# Side-chain changes in a minibinder against heat shock protein 15

The target was heat shock protein 15 from Pseudomonadota.

Target sequence: MSEPAASGHPASARIDRWLFAVRLFKSRSLAAQAVSGGRVHVNGARVKPAHEVRPGDRVSFARGTVQFECAVAGVPQRRGPAAAAARCYEETPASAARGAEFATRMKLAAGLTPRPRQRPDKHDRRLLRRLRGRI

Starting binder sequence: GELEDAVMEFLAGEDNDERERAIEKIARFFERRGMEELAAGVRFFFEMSQYELLLAFLERVLEVVFGAPPEFLERFRREREEFLERVRSE

Folding the sequences together gives this model.
């Protein structure tokens, strides 16, 4: 759902500002660095921090080893609260699945979620043994 | 030690640039020890603003793997609550 092109809402914004404004990056500086470093693609292409995005554009970038991808749904004037920010983009189902799978794997490895005890997960034990062995 | 210092630096960070620098120290600490999935996890949870999960993960590692003393873990938990309150208002 895109915001209307009324006088109070811009039709486009710099990608570095947009990433910050919709809370996908925690500061304008971090967003600009990610764009300049080639971590951020718009519609499949590497872009400069000043590149303008508008509703319908597709944005992707790496979060660690997990790729995030979304469609621009709105272009807010400034960084707002989390609920408003979330309405400004639509994460793809594949992106959401990748993030959820990675988060679940890390929770299980650290013992932060309940898990079935019927078949012990040796990946969890191997991970913890590696941590102890490296200290 | 090094991990404990970087984690406390993260919790003391007053802006996201300071916090990102501390996260990189934590991630590099894990990478130097061949713990690449943990480094990726730390970066991922930070970038997604999953701070409660990030900090619960780090507390577990500090306690179970590094044997952090109870007084350090209590300090960590106190600083965690202050940190979570600060980031909620951001």
């Amino acid at each position: 759902m895109s915001e209307p092109a009324a006088s109070g809402h811009p039709a486009s914004a710099r990608i570095d500002r947009w990433l910050f404004a919709v809370r996908l990056f925690k500061s304008r500086s971090l967003a600009a660095q990610a764009v300049s470093g080639g971590r951020v693609h718009v519609n499949g292409a590497r872009v400069k921090p000043a590149h303008e995005v508008r509703p319908g554009d597709r944005v992707s970038f790496a979060r660690g080893t997990v790729q995030f991808e979304c469609a621009v749904a709105g272009v807010p004037q400034r960084r707002g609260p989390a609920a408003a920010a979330a309405r400004c983009y639509e994460e793809t189902p594949a992106s959401a699945a990748r993030g959820a799978e990675f988060a679940t794997r890390m929770k299980l490895a650290a013992g932060l979620t309940p898990r079935p005890r019927q078949r012990p997960d040796k990946h969890d034990r191997r991970l913890l043994r590696r941590l102890r062995g490296r200290i | 030690g090094e991990l404990e210092d970087a984690v406390m630096e993260f919790l003391a960070g007053e802006d996201n640039d300071e916090r990102e620098r501390a996260i990189e120290k934590i991630a590099r600490f894990f990478e130097r020890r061949g713990m690449e999935e943990l480094a990726a996890g730390v970066r991922f949870f930070f970038e997604m603003s999953q701070y409660e999960l990030l900090l619960a993960f780090l507390e577990r590692v500090l306690e179970v793997v590094f044997g952090a003393p109870p007084e350090f873990l209590e300090r960590f938990r106190r600083e965690r609550e202050e940190f979570l309150e600060r980031v909620r208002s951001e």

All structures and outcomes here were predicted rather than measured, so real binding may differ.

## Step 1: Positions 45 and 56

The binder's phenylalanine 45 was changed to tyrosine, and alanine 56 to valine. Phe45, in helix 3, had rested on the target's Ala103 and Met106, and Ala56, in helix 4, on its Leu112.

The variant was a far poorer predicted binder than the starting design, which remained the reference. It could not be placed reliably on the target. A hydroxyl may be costly against that nonpolar patch, and valine suits helices less than alanine does, but neither change was tested alone.

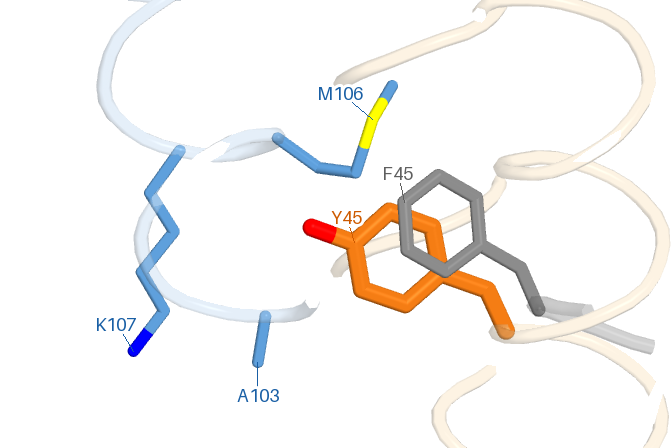
Phenylalanine 45 (gray) to tyrosine (orange), with the target's Ala103, Met106 and Lys107 in blue. Only one of the repeated predictions is pictured each time, with dashes for its possible hydrogen bonds; the text goes by what most predictions agree on, which may be fewer bonds.

## Step 2: Positions 44 and 56

Phenylalanine 44 to methionine was paired with alanine 56 to methionine. The Phe44 ring, in helix 3, had lain against target residues Val66, Gly99, Phe102 and Ala103, while Ala56 met the target's Leu112.

By the score, the pair was far inferior, and no dependable binding arrangement emerged. A flexible methionine may be a poor substitute for a flat ring spanning a target strand and helix, though position 56 could have contributed.

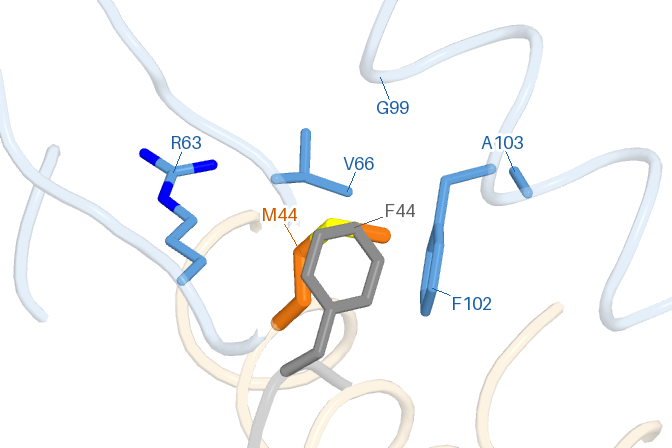
Phenylalanine 44 to methionine, with target residues Arg63, Val66, Gly99, Phe102 and Ala103.

## Step 3: Positions 35 and 56

This step changed methionine 35 to glutamate and alanine 56 to tryptophan. Met35 sat in a loop without a consistent target partner, and Ala56 touched the target's Leu112.

Predicted binding was about the same, so the reference stayed. Glu35 found no lasting partner, and Trp56 lay on Leu112. Position 56 apparently had room for bulk, which hints that the aromatic positions mattered more in the first two steps.

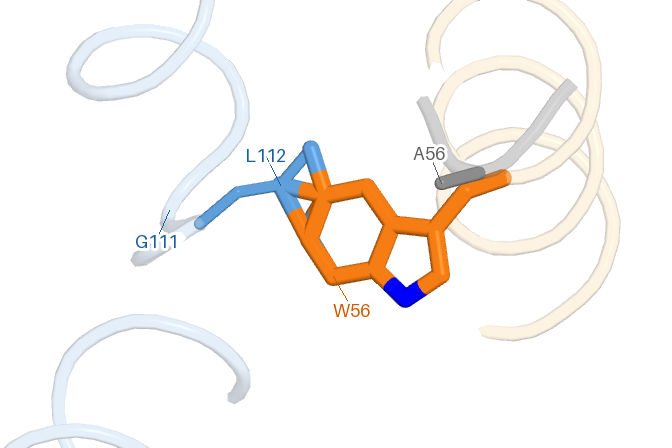
Alanine 56 to tryptophan, beside the target's Gly111 and Leu112.

## Step 4: Position 41

In helix 3, glycine 41 was changed to tyrosine. The glycine had only grazed the target's Phe102 and Met106.

This alone gave a much poorer predicted binder, with no trustworthy placement. Having no side chain here probably let the binder and target helices approach closely, leaving no space for a ring.

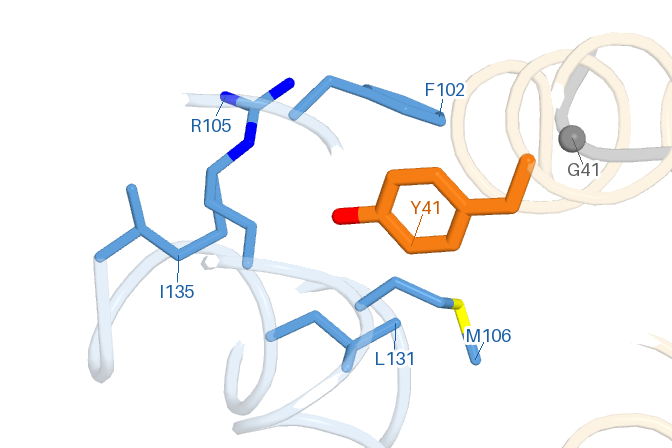
Glycine 41 to tyrosine, with target residues Phe102, Arg105, Met106, Leu131 and Ile135.

## Step 5: Position 57

Phenylalanine 57, which reached from helix 4 to the target's Ala110 and Leu112, was changed to isoleucine.

The result was a better predicted binder and became the reference. Ile57 kept the contact with Leu112 and gave up Ala110. A smaller hydrophobic side chain may have let the surfaces settle together more comfortably, although the contacts alone did not explain the gain.

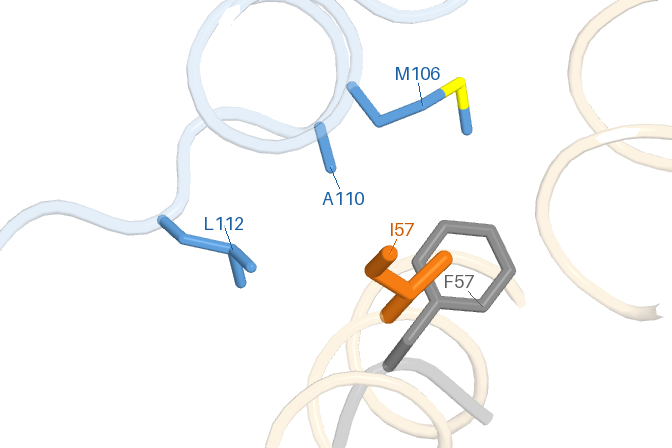
Phenylalanine 57 to isoleucine, near the target's Met106, Ala110 and Leu112.

## Step 6: Positions 49 and 77

Serine 49 to glutamine came with arginine 77 to glutamine. Ser49, in the loop between helices 3 and 4, had hydrogen-bonded to the target's Lys26. Arg77, in helix 5, had no regular contact with the target.

The variant was far inferior by the score, and its position on the target was uncertain. Ser49 seems the likelier cause: glutamine can also form hydrogen bonds, but its extra length may not fit where serine met the lysine.

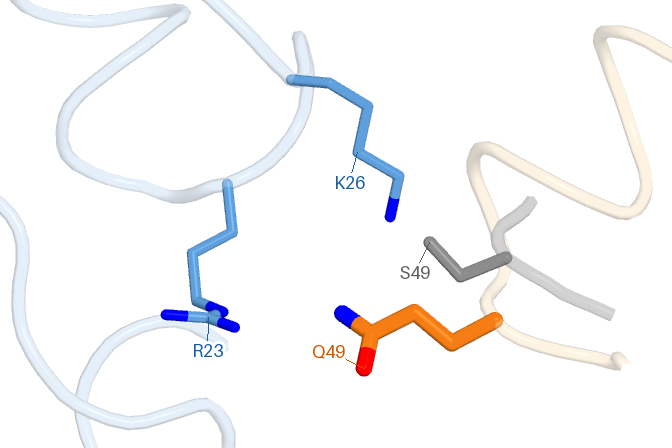
Serine 49 to glutamine, with the target's Arg23 and Lys26.

## Step 7: Positions 46 and 90

The changes were phenylalanine 46 to leucine and glutamate 90 to leucine. Phe46, in helix 3, had pressed against the target's Lys26 and hydrogen-bonded to it through the binder backbone. The terminal Glu90 only brushed the target's Arg23.

Together they made a far poorer predicted binder that lacked a reliable docking geometry. Leucine retains the backbone groups, so losing the ring against the lysine's hydrocarbon stem is a plausible cause. Removing a negative charge near Arg23 may also have mattered.

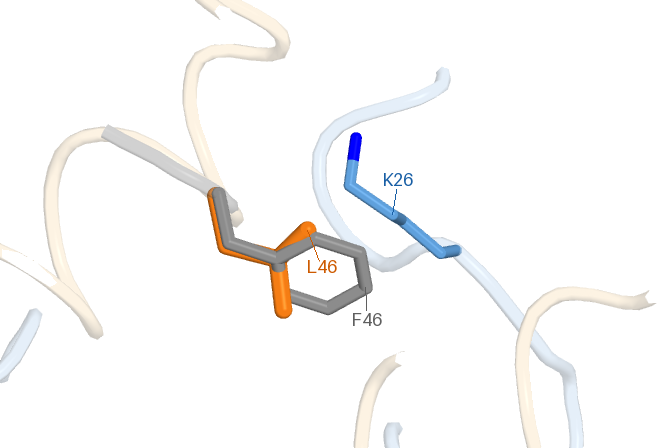
Phenylalanine 46 to leucine, next to the target's Lys26.

## Step 8: Positions 44 and 47

Helix 3 received two changes, phenylalanine 44 to leucine and glutamate 47 to aspartate. In the reference, Phe44 touched the target's Arg63, Val66, Gly99 and Phe102. Glu47 formed a salt bridge with the target's Arg39 and leaned on Arg63.

This design was inferior by the score. Leu44 kept its partners except Gly99, while Asp47 lost the salt bridge and merely skimmed the target's Lys26 and Arg63. The binder's Phe45 picked up Phe102. Both replacements preserved the general chemistry, so their shorter reach was probably the problem.

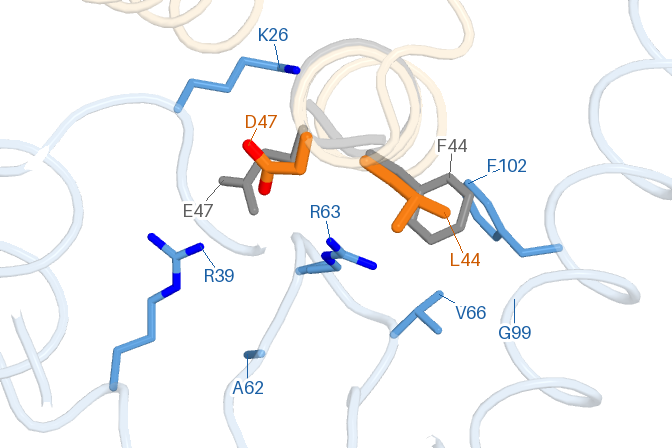
Phenylalanine 44 to leucine and glutamate 47 to aspartate, with target residues including Arg39, Arg63, Val66 and Phe102.

## Step 9: Position 64

Valine 64, a helix 4 residue with no persistent target contact, was changed to isoleucine.

The variant was roughly level with the reference by the score and was not kept. Ile64 reached the target's Leu127 and Leu128, and the binder's Ile57 now touched target Ala110. These added nonpolar contacts apparently contributed little.

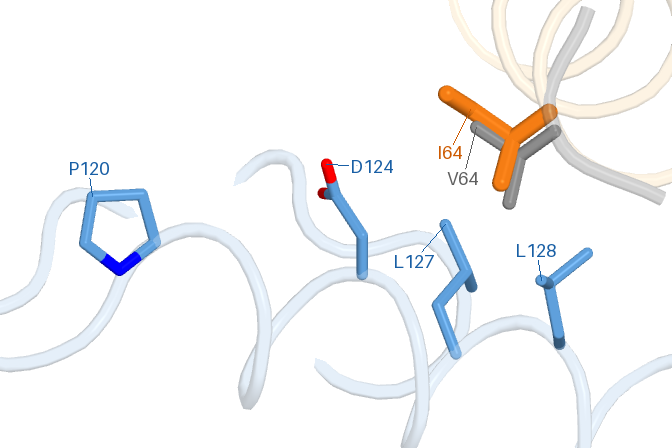
Valine 64 to isoleucine, with the target's Pro120, Asp124, Leu127 and Leu128.

## Step 10: Positions 57 and 65

In helix 4, isoleucine 57 to tryptophan was combined with valine 65 to tryptophan. Ile57 had rested on the target's Leu112, and Val65 had just reached its Leu128.

A much poorer predicted binder resulted, and it sat differently on the target. Trp57 touched target Ala110 and Leu112, Trp65 had no stable partner, and the binder's Phe44 lost target Arg63. One or both large rings may have displaced the binder, consistent with the earlier preference for a smaller residue at 57.

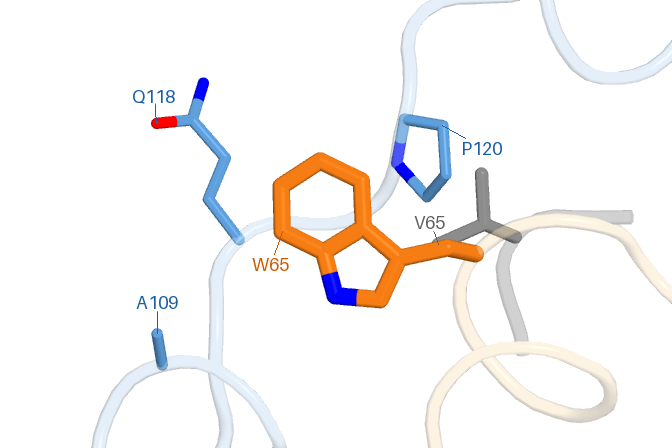
Valine 65 to tryptophan, with the old binder overlaid on the new pose and the target's Ala109, Gln118 and Pro120 drawn.

## Step 11: Position 36

Glutamate 36, in helix 3 and without a regular target partner, was changed to aspartate.

Predicted binding hardly moved, and the reference stood. Asp36 also stayed free of the target, so shortening this acid presumably had no interaction to disturb.

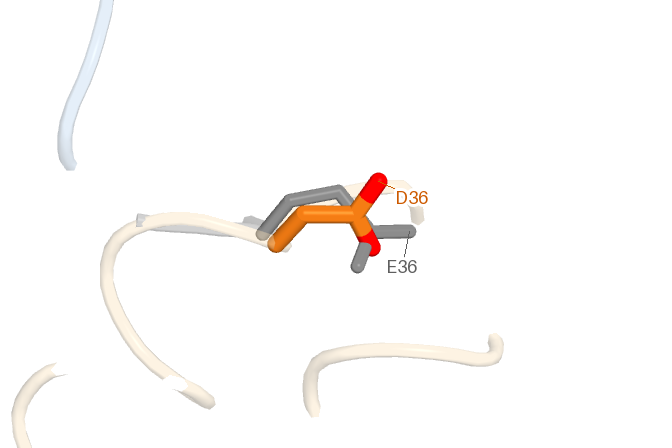
Glutamate 36 to aspartate, with no target residue near enough to draw.

## Step 12: Position 34

The loop residue glycine 34, which made no sustained target contact, was changed to aspartate.

The score was comparable, and the change was dropped. Asp34 only grazed the target's Arg130. Opposite charges that meet so loosely probably gain little over remaining in water.

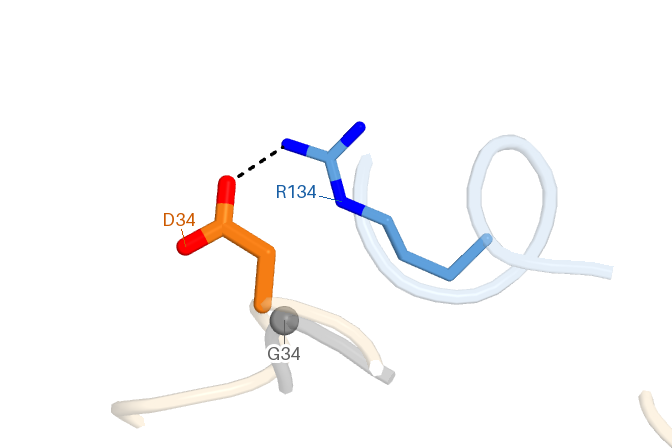
Glycine 34 to aspartate, with the target's Arg134.

## Step 13: Positions 40 and 53

Alanine 40 to glycine accompanied leucine 53 to aspartate. Ala40, in helix 3, had touched the target's Thr65, and Leu53, in helix 4, had lain against its Lys107.

The pair was superior by the score, and both changes entered the reference. Asp53 formed a salt bridge with Lys107, while Gly40 lightly touched the target's Gly64, Thr65 and Phe102. Matching the lysine's charge is an appealing explanation, but glycine may also have allowed a closer approach, and the two effects were not separated.

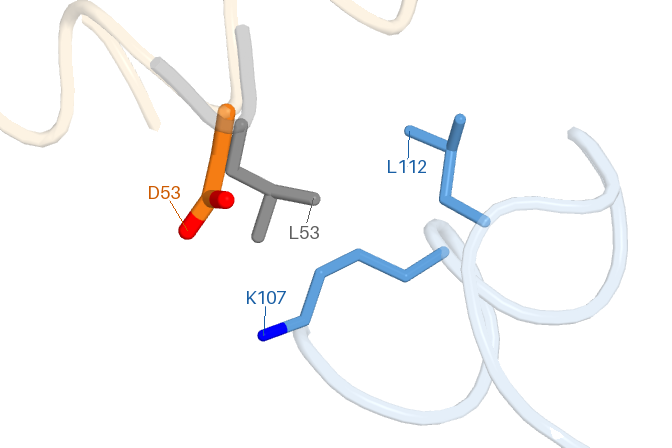
Leucine 53 to aspartate, with the target's Lys107 and Leu112.

## Step 14: Position 48

At the end of helix 3, methionine 48 was changed to alanine. It had been in contact with the target's Arg63.

This was a better predicted binder and took over as the reference. Ala48 still touched Arg63. The binder's Glu47 gained a hydrogen bond to the backbone of target Gly64, and the binder's Arg60 came to rest on target Leu112. Trimming the side chain likely relieved crowding and let other residues seat better.

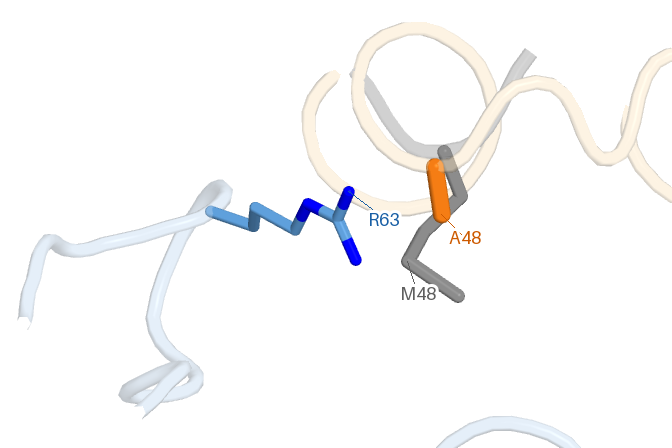
Methionine 48 to alanine, beside the target's Arg63.

## Step 15: Positions 35 and 53

Methionine 35 to phenylalanine was tried with aspartate 53 to phenylalanine. By now Met35 touched the target's Leu131, while Asp53 lay against its Lys107 and paired with that charge.

The variant was a poorer predicted binder. Phe53 still touched Lys107 without the salt bridge, and Phe35 only brushed target Leu128. The binder's Ala48, Arg60 and Val65 lost their packing against target Arg63, Leu112 and Arg132, respectively. The missing charge pair fits the decline, although the ring at 35 may share the blame.

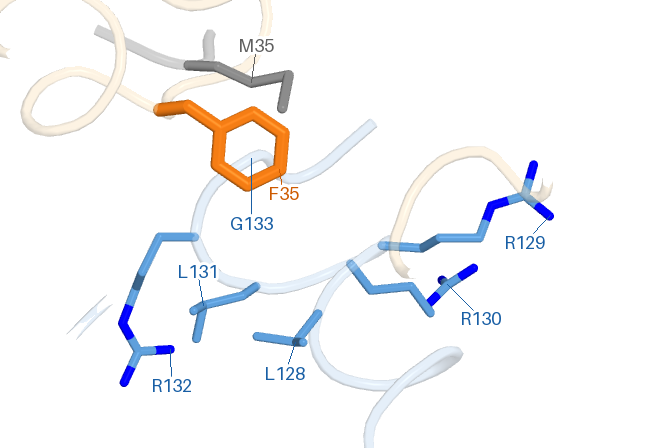
Methionine 35 to phenylalanine, with target residues Leu128 through Gly133.

## Step 16: Position 35

Methionine 35, the loop residue resting on the target's Leu131, was changed to valine.

The two designs were about equal by the score, so methionine stayed. Val35 touched target Leu127 and Leu131. The binder's Phe30 and Arg33 also reached Leu131, and its Glu37 formed a salt bridge with target Arg130. As in step 9, extra contacts with this end of the target seemed to add little.

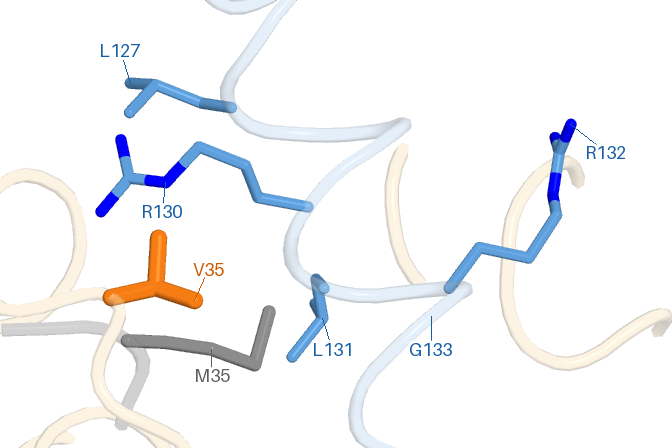
Methionine 35 to valine, with target residues including Leu127, Arg130 and Leu131.

## The best design and what the predictions favored

The reference from step 14 was the best overall and a far better predicted binder than the start. It carried phenylalanine 57 to isoleucine, alanine 40 to glycine, leucine 53 to aspartate and methionine 48 to alanine.

Final binder sequence: GELEDAVMEFLAGEDNDERERAIEKIARFFERRGMEELAGGVRFFFEASQYEDLLAILERVLEVVFGAPPEFLERFRREREEFLERVRSE

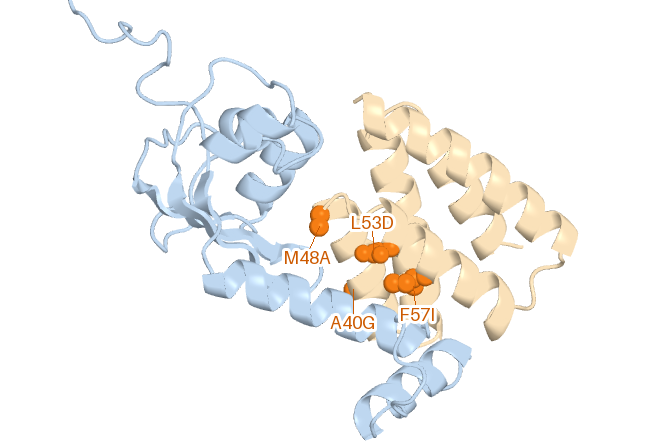
The final complex, with the target pale blue, the binder pale orange and side chains that differ from the start as orange spheres.

The predictions favored an aromatic face on binder helix 3, with Phe44 against the target's Val66 and Phe102, Phe45 against its Ala103 and Met106, and Phe46 against its Lys26. They also favored polar partners for the target's basic residues: Ser49 for Lys26, the long Glu47 for Arg39, and Asp53 for Lys107. All of these preferences were inferred from paired changes. The binder's Asn16 and Tyr51 also engaged Lys26, but were never varied.

The clearest single changes favored modest size on the binder: glycine at 41, alanine at 48 and isoleucine at 57. Positions 34, 36, 56 and 64 tolerated at least one replacement, and added contacts around the target's Leu127 to Leu131 brought no clear benefit. For predicted binding, the things to avoid were replacing the phenylalanines at 44 to 46, removing those polar pairings, and adding bulk where the two proteins already sat close.